# A nanobody against a plant BolA-like protein

The starting design is a 123-residue nanobody that sits against a largely helical patch of its target, a BolA-like protein from green plants.

Target sequence: MSPRCKSSGRLHVVVILFQIKEQLEADTVTVVDASGDGRHVCIDVVSKAFEGKSAVNRQRMVYKVIWEELQSTVHAVDQMTTKTPGEAAGN

Starting binder sequence: EVQLVESGGGLVKPGGSLRLSCAASGFTDNIAIRAWFRQAPGKEREFVSAINTRGSTHYADSVKGRFTISRDNAKNSLYLQMNSLRAEDTAVYYCAADPFDDGDFDEDHFMVWGQGTLVTVSS

Predicted starting complex, target first:
């Protein structure tokens, strides 16, 4: 079974998961509702698009993808990890 | 949905003063830095000043000691007090916002921009 994208079941959480996966061509994306009401999320992304990018600039890439939601439904990203496939494989 | 609107620009003589304002509307919880940039005719847009959510400020060398950035959280507004104005300060001044506070004020980091207010410093 392929790795599954994780979500909390709320529509906007599912939407940002798919936007990140598609726009960053991500190998894996996990978006978890951290607050119970979908306003705080934790995001984990593995993508080759992060190669050569600093940690802050990788986070900017994710924020640009979900900026519309960050202005309305998502009040905070409590935790974000951004790895290349090589970094994810290295444990 | 976050909107920024500048005001307070105008014509002023060298040595004069102006106070610019920037009103923000919409959801601003994900903003860490609010800043002023300016663009003179025929030139690239350049950083002027920034303030973070804790009140820490930054200034371009060309304006230090003459310009003061401040904010009013109750009015969701940003201000730029410009004193000892010079002809080289003539520009369109823009208010902008960045969700990250990493000390790097590259204009490409800013995700929200106002439409600008013109400041002309001329005899």
């Amino acid at each position: 079974m392929s790795p599954r994208c994780k979500s909390s079941g709320r529509l906007h959480v599912v939407v940002i998961l798919f936007q990140i996966k598609e726009q960053l061509e991500a190998d894996t994306v996990t978006v978890v509702d951290a607050s119970g009401d979908g306003r705080h999320v934790c995001i984990d992304v593995v993508s080759k698009a992060f190669e050569g990018k600093s940690a802050v600039n990788r986070q900017r890439m994710v924020y640009k993808v979900i900026w519309e939601e960050l202005q309305s439904t998502v009040h905070a990203v409590d935790q974000m990890t951004t790895k290349t496939p090589g970094e994810a494989a290295g444990n | 949905e976050v909107q920024l609107v500048e005001s307070g620009g105008g014509l002023v003589k060298p040595g004069g003063s102006l106070r610019l304002s920037c009103a923000a509307s919409g959801f601003t919880d994900n903003i860490a830095i609010r800043a002023w940039f300016r663009q003179a005719p025929g030139k690239e847009r350049e950083f002027v000043s920034a303030i973070n959510t804790r009140g820490s400020t930054h200034y371009a060398d060309s304006v230090k000691g003459r310009f003061t950035i401040s904010r009013d959280n109750a009015k969701n507004s940003l201000y730029l007090q410009m004193n000892s104005l010079r002809a080289e300060d003539t520009a369109v001044y823009y208010c902008a916002a960045d969700p990250f506070d990493d000390g790097d004020f590259d204009e490409d980091h800013f995700m929200v921009w106002g439409q600008g207010t013109l400041v002309t410093v001329s005899s």

Residues are numbered sequentially along each chain, not by an antibody scheme. All structures and binding outcomes here are computed, not measured.

The binder's CDR3 loop covers target Val56, Gln59, Arg60, Tyr63, Lys64 and Trp67, combining nonpolar packing with salt bridges to Arg60. Its CDR1 loop meets target Trp67, Leu70 and Gln71, along with Val74 and His75 in the adjoining loop. The binder's N-terminus also rests on target Gln71.

Each round edits the incumbent, meaning the best design so far. Edits carry forward only when they produce a new incumbent.

## Around target Arg60 and Trp67

Q: Binder Met111 lies against target Tyr63, Lys64 and Trp67. What does Met111Lys do?

A: Predicted affinity is far lower, and no reliable binding pose emerges. Lysine probably fits poorly because it brings a positive charge onto an aromatic surface, close to target Lys64.

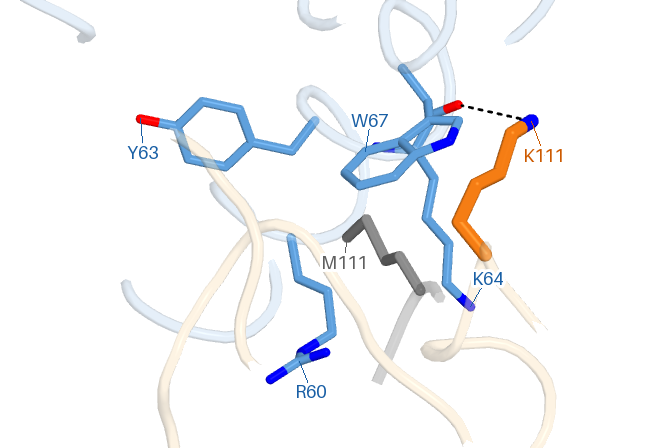
Met111Lys beside target Arg60, Tyr63, Lys64 and Trp67, with the old side chain gray, the new one orange and target residues blue. Dashes in these pictures mark polar contacts in a single prediction; the discussion ignores those that don't recur across predictions.

Q: Binder Ile31 touches target Trp67, while binder His109 packs against target Arg60 and hydrogen-bonds to it. How do Ile31Trp and His109Trp fare together?

A: The pair badly underperforms in silico, leaving the binder's placement uncertain. The bulky rings may crowd the interface, though either edit could be responsible.

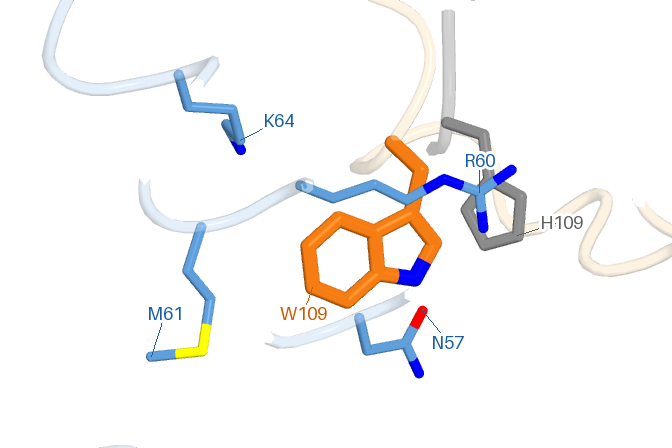
His109Trp with target Asn57, Arg60, Met61 and Lys64.

Q: What if the only edit is His109Met, replacing that same partner of target Arg60?

A: This variant is expected to be a much weaker binder, again without a dependable pose. Methionine lacks histidine's polar ring, which suggests that a nonpolar side chain is ill suited to this spot beside the arginine.

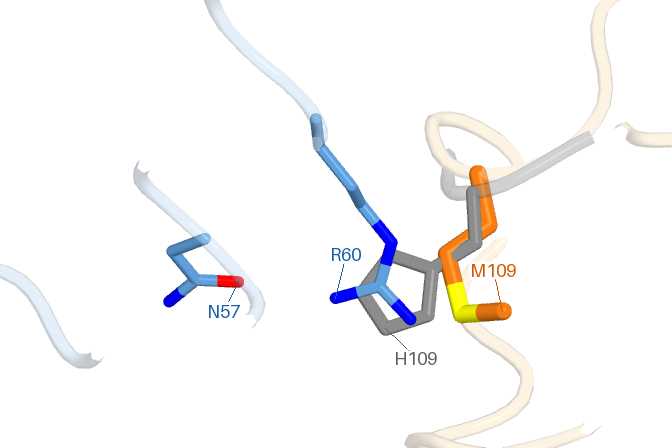
His109Met with target Asn57 and Arg60.

## CDR1 near target His75

Q: Binder Asp29 only grazes target His75. What follows when Asp29Gly removes its side chain?

A: Predicted affinity is about the same, and the starting design remains the incumbent. Glycine makes no lasting contact, and some nearby interactions lapse, including the hydrogen bond from binder Asn30 to the backbone of target Val74. The aspartate appears to contribute little.

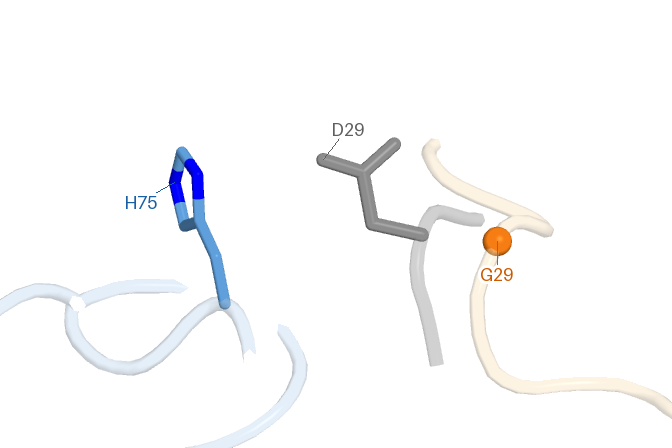
Asp29Gly beside target His75.

## The helical face and its rim

Q: Binder Asp98 forms a salt bridge with target Arg60. How does Asp98Glu compare?

A: It is predicted to bind more tightly and becomes the incumbent. Glu98 keeps the salt bridge, although binder Asn30 loses its hydrogen bond to the backbone of target Val74. The extra methylene may let the charges meet at a more comfortable angle, but the contacts alone do not explain the gain.

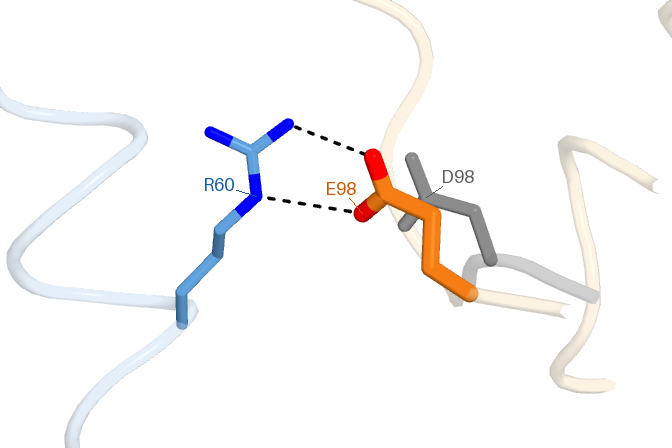
Asp98Glu beside target Arg60.

Q: Binder Ile31 leans on target Trp67, and binder Pro99 on target Tyr63 and Trp67. What comes of Ile31Val with Pro99Met?

A: These edits are expected to reduce affinity sharply. Both positions keep their partners, and Met99 also reaches target Leu70, but the binder's N-terminus loses contacts with target Gln71 and its Phe27 leaves target His75. Losing proline's rigidity may unsettle the fit, although this round cannot separate the edits.

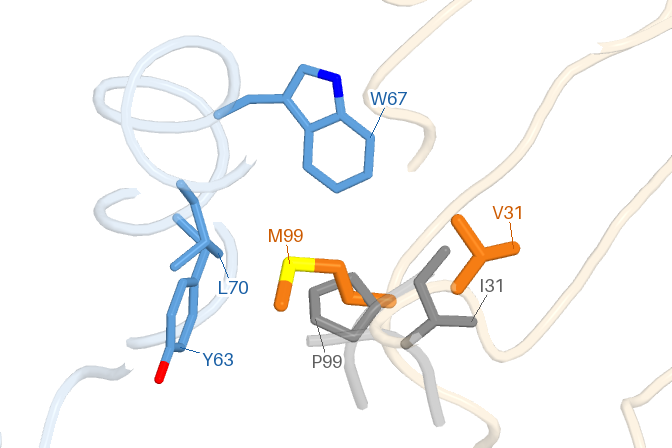
Pro99Met and Ile31Val with target Tyr63, Trp67 and Leu70.

Q: Binder Phe100 nestles among target Val56, Gln59, Arg60 and Tyr63, while binder Met111 now spans target Arg60, Tyr63, Lys64 and Trp67. What is the effect of Phe100Glu plus Met111Tyr?

A: The variant is predicted to bind far more weakly and cannot be placed with confidence. Glutamate gives up a broad nonpolar surface, and tyrosine replaces a flexible chain with a stiff ring. Either could disrupt the packing around target Tyr63.

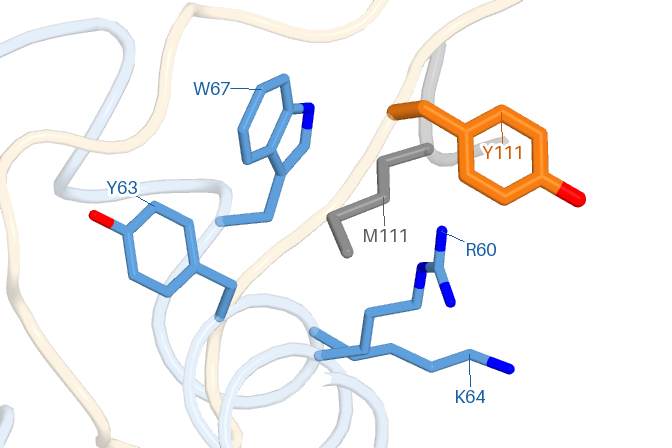
Met111Tyr, laid onto the earlier design's pose, with target Arg60, Tyr63, Lys64 and Trp67.

Q: In the incumbent, Asn30 hydrogen-bonds to the target backbone at Leu70 and His75, and Pro99 meets target Tyr63 and Trp67. How do Asn30Phe and Pro99Tyr perform?

A: Together they underperform in silico by a wide margin, with no trustworthy pose. Phenylalanine cannot reproduce the amide's hydrogen bonds, and tyrosine adds bulk while freeing the backbone. Both are plausible causes.

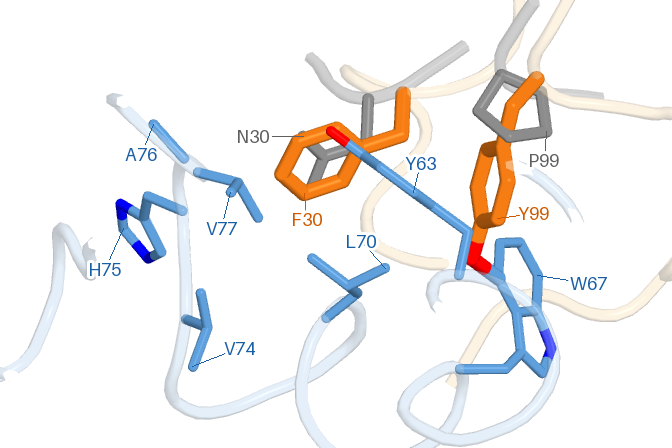
Asn30Phe and Pro99Tyr with target Tyr63, Trp67, Leu70 and Val74 through Val77.

Q: Binder His109 hydrogen-bonds to target Arg60 and lies against it, while binder Val112 just brushes target Trp67. What happens with His109Asn and Val112Thr?

A: Predicted affinity is higher, so both edits join Glu98 in the new incumbent. Asn109 still touches target Arg60 but makes no hydrogen bond to it, so that bond seems dispensable here. Thr112 hydrogen-bonds to target Trp67, and binder Asn30 regains its bond to the backbone of target Val74. The new hydroxyl may explain the gain, but this round alone cannot assign credit.

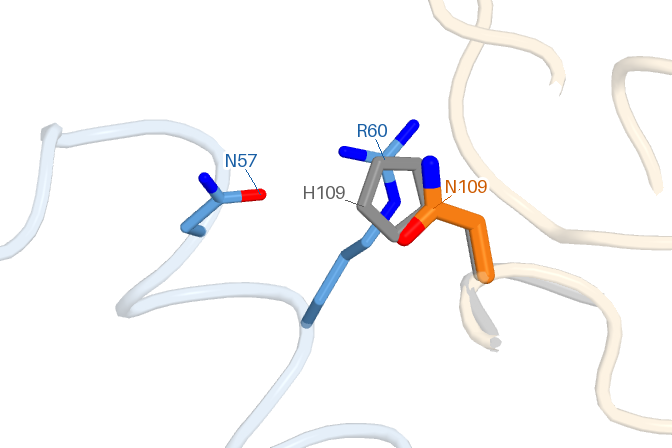
His109Asn with target Asn57 and Arg60.

Q: Binder Glu98 pairs with the positive charge of target Arg60. What does Glu98Arg do?

A: The edit is expected to reduce affinity. Arg98 finds no stable partner, and binder Phe100 trades target Val56 and Gln59 for Lys64. Binder Asp104 picks up a salt bridge to target Arg60, apparently without making up the loss. Replacing attraction with repulsion probably disturbs the loop.

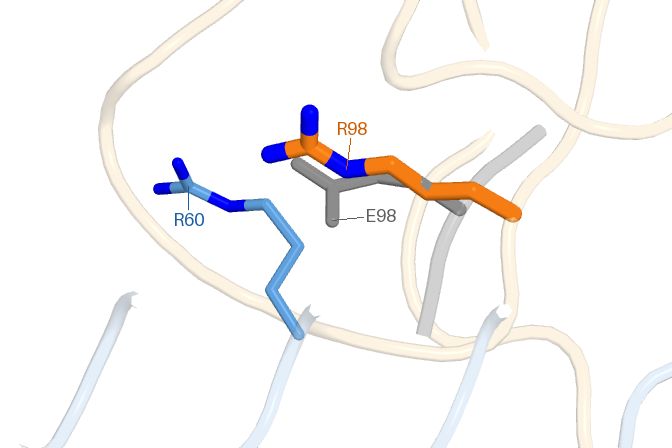
Glu98Arg beside target Arg60.

Q: Binder Ile31 contacts target Trp67, and binder Phe100 contacts target Val56, Gln59, Arg60 and Tyr63. How does a design with Ile31Tyr and Phe100Trp compare?

A: It is expected to be a far weaker binder, and its pose is unresolved. Both edits enlarge side chains that already touch the target, so crowding at one or both sites is a reasonable inference.

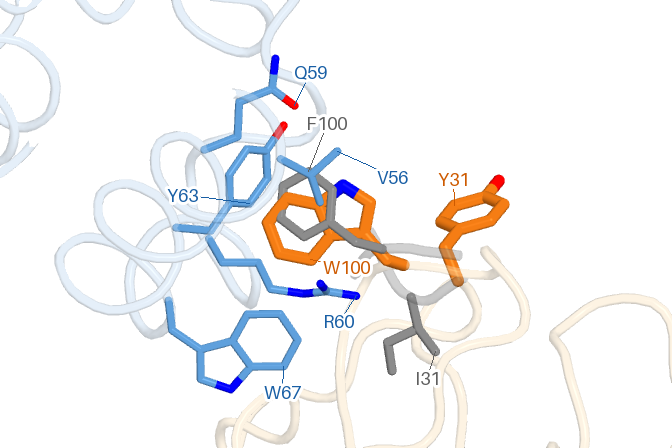
Phe100Trp and Ile31Tyr with target Val56, Gln59, Arg60, Tyr63 and Trp67.

Q: Binder Pro99 rests on the rings of target Tyr63 and Trp67. What does Pro99Met do by itself?

A: Predicted affinity is much lower. Methionine again keeps both rings and adds target Leu70, but binder Phe27 leaves target Gln71 and His75, and binder Asn30 loses its bond to the backbone of target Leu70. Compact, rigid proline probably lets both loops seat together, whereas a longer chain gains its contact at CDR1's expense.

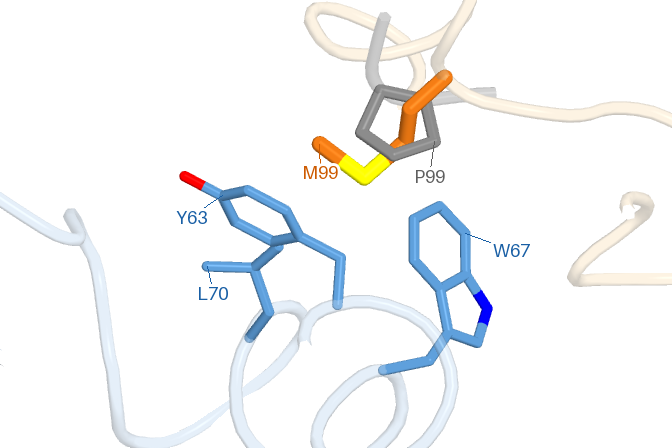
Pro99Met with target Tyr63, Trp67 and Leu70.

## CDR1 near target Leu70 and Gln71

Q: Binder Asp29 still has only a glancing contact with target His75. What results from Asp29Thr?

A: The variant underperforms the incumbent in silico. Thr29 packs against target Leu70 and hydrogen-bonds to target Gln71, and the pose shifts. Binder Thr28 gains hydrogen bonds to the same residues, while binder Phe27 moves from target Gln71 and His75 to Trp67. Since glycine is tolerated here, the cost probably comes from this rearrangement more than from losing the acid.

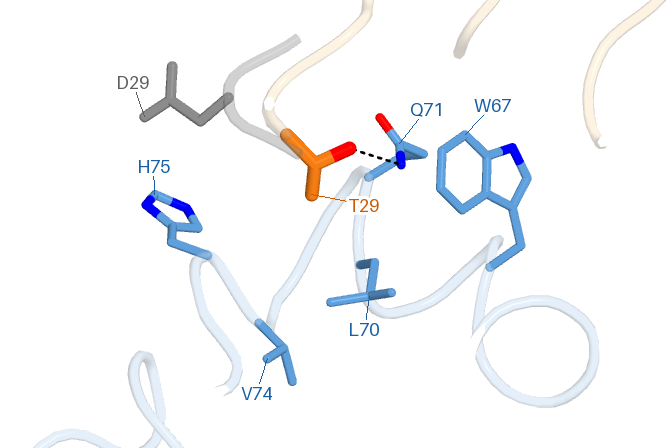
Asp29Thr with target Trp67, Leu70, Gln71, Val74 and His75.

## CDR3 over target Tyr63 and Trp67

Q: Binder Pro99 covers target Tyr63 and Trp67, and its neighbor Phe100 covers target Val56, Gln59, Arg60 and Tyr63. What about Pro99His combined with Phe100Val?

A: The combination is predicted to bind much more weakly, with no convincing pose. Histidine removes proline's backbone constraint, and valine may be too short to fill phenylalanine's place. Their separate effects are unknown.

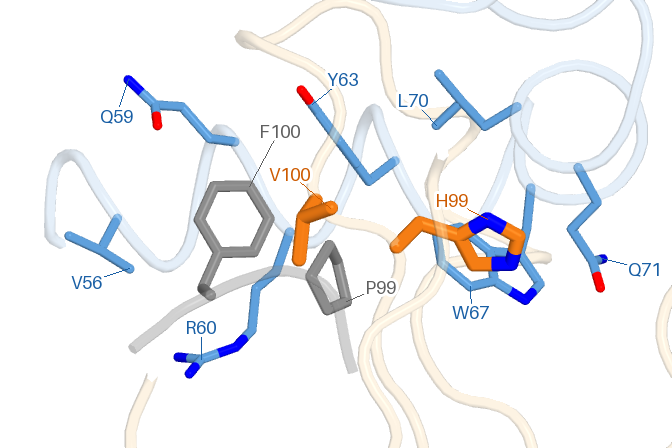
Phe100Val and Pro99His, laid onto the earlier design's pose, with target Val56, Gln59, Arg60, Tyr63, Trp67, Leu70 and Gln71.

Q: Binder Thr112 hydrogen-bonds to target Trp67. What happens when Thr112Val restores the original residue, with Asn109 still in place?

A: Predicted affinity is lower, so threonine stays. Valine touches target Trp67 without the hydrogen bond, and binder Asn30 loses its bond to the backbone of target Val74. Because valine and threonine are so similar in shape, this single edit points to the hydroxyl as a contributor to the earlier gain.

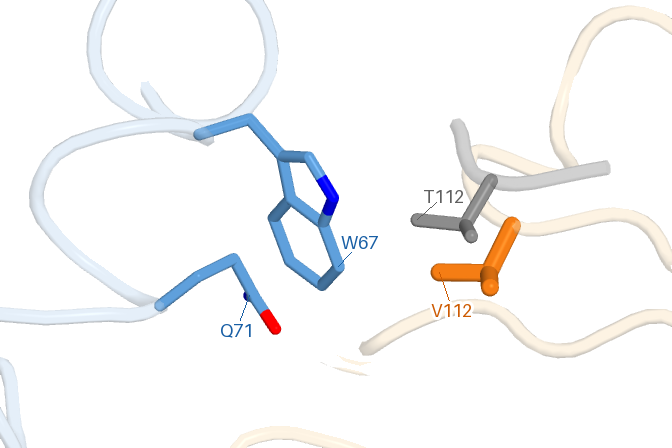
Thr112Val with target Trp67 and Gln71.

## CDR1 along the target backbone

Q: Binder Asn30 lies against target Trp67 and Leu70 and hydrogen-bonds to the target backbone at Leu70 and Val74. How does Asn30Ser fare?

A: It is predicted to bind more weakly. Serine retains only a faint contact with target Trp67. Though polar, it is probably too short to reach the backbone groups that asparagine engages.

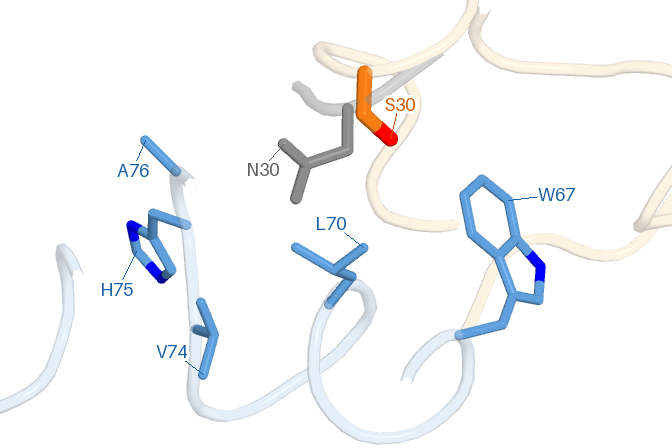
Asn30Ser with target Trp67, Leu70, Val74, His75 and Ala76.

Q: Binder Asn30 makes those same backbone bonds, and binder Met111 meets target Arg60, Tyr63, Lys64 and Trp67. What do Asn30Arg and Met111Ile do together?

A: They are expected to reduce affinity greatly. Arg30 merely skims target Ala76, while Ile111 keeps target Lys64 and Trp67 but loses Arg60 and Tyr63. Arginine may be too long for its site, and branched isoleucine may lack methionine's reach, but the loss cannot be apportioned between them.

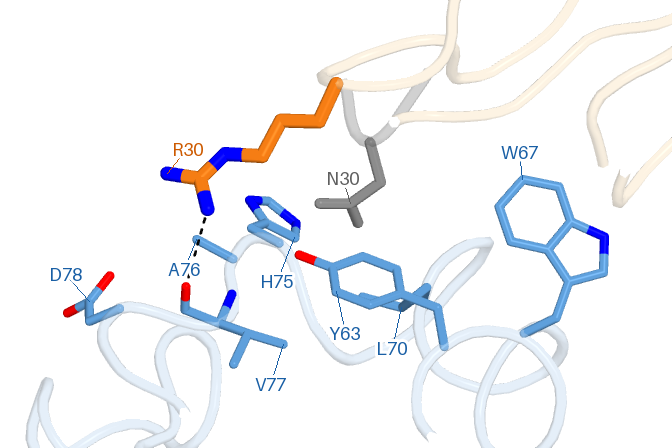
Asn30Arg with target Tyr63, Trp67, Leu70 and His75 through Asp78.

## The whole interface

The best design carries Asp98Glu, His109Asn and Val112Thr. It is predicted to bind far more tightly than the starting design, and its interface is modelled with confidence.

Final binder sequence: EVQLVESGGGLVKPGGSLRLSCAASGFTDNIAIRAWFRQAPGKEREFVSAINTRGSTHYADSVKGRFTISRDNAKNSLYLQMNSLRAEDTAVYYCAAEPFDDGDFDEDNFMTWGQGTLVTVSS

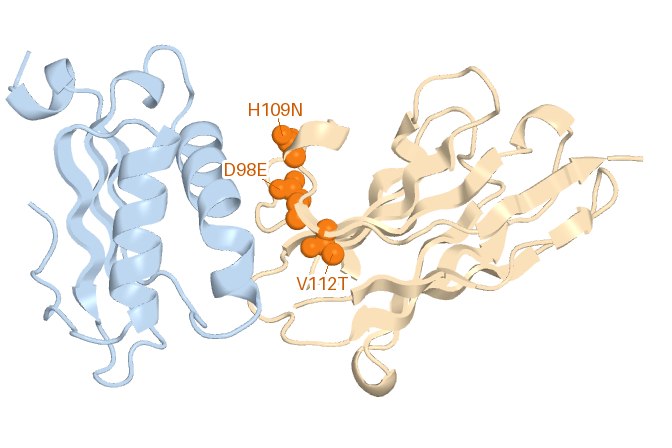
The final complex, with the target pale blue, the binder pale orange and the side chains that differ from the start as orange spheres.

At the center of the interface, the predictions favor closely fitted nonpolar side chains: binder Pro99 against target Tyr63 and Trp67, Phe100 between target Val56 and Tyr63, and flexible Met111 spanning target Arg60 to Trp67. Binder Ile31 also lies on target Trp67. The case for Ile31 and Phe100 is less direct, since neither is edited alone.

Around that center, they favor polar groups with suitable reach. Target Arg60 takes acidic partners at binder positions 98 and 102, with glutamate preferred at 98, and a polar neighbor such as asparagine or histidine at 109. Binder Thr112 offers a hydroxyl to target Trp67, and binder Asn30 offers an amide to the target backbone. Binder Val2 and Phe27 cover the rim at target Gln71.

The predictions argue against positive charge at binder positions 98 and 111, methionine at 99 or 109, serine at 30, and paired edits that put larger rings into the interface. They also discourage adding contacts that displace CDR1, as Met99 and Thr29 appear to do.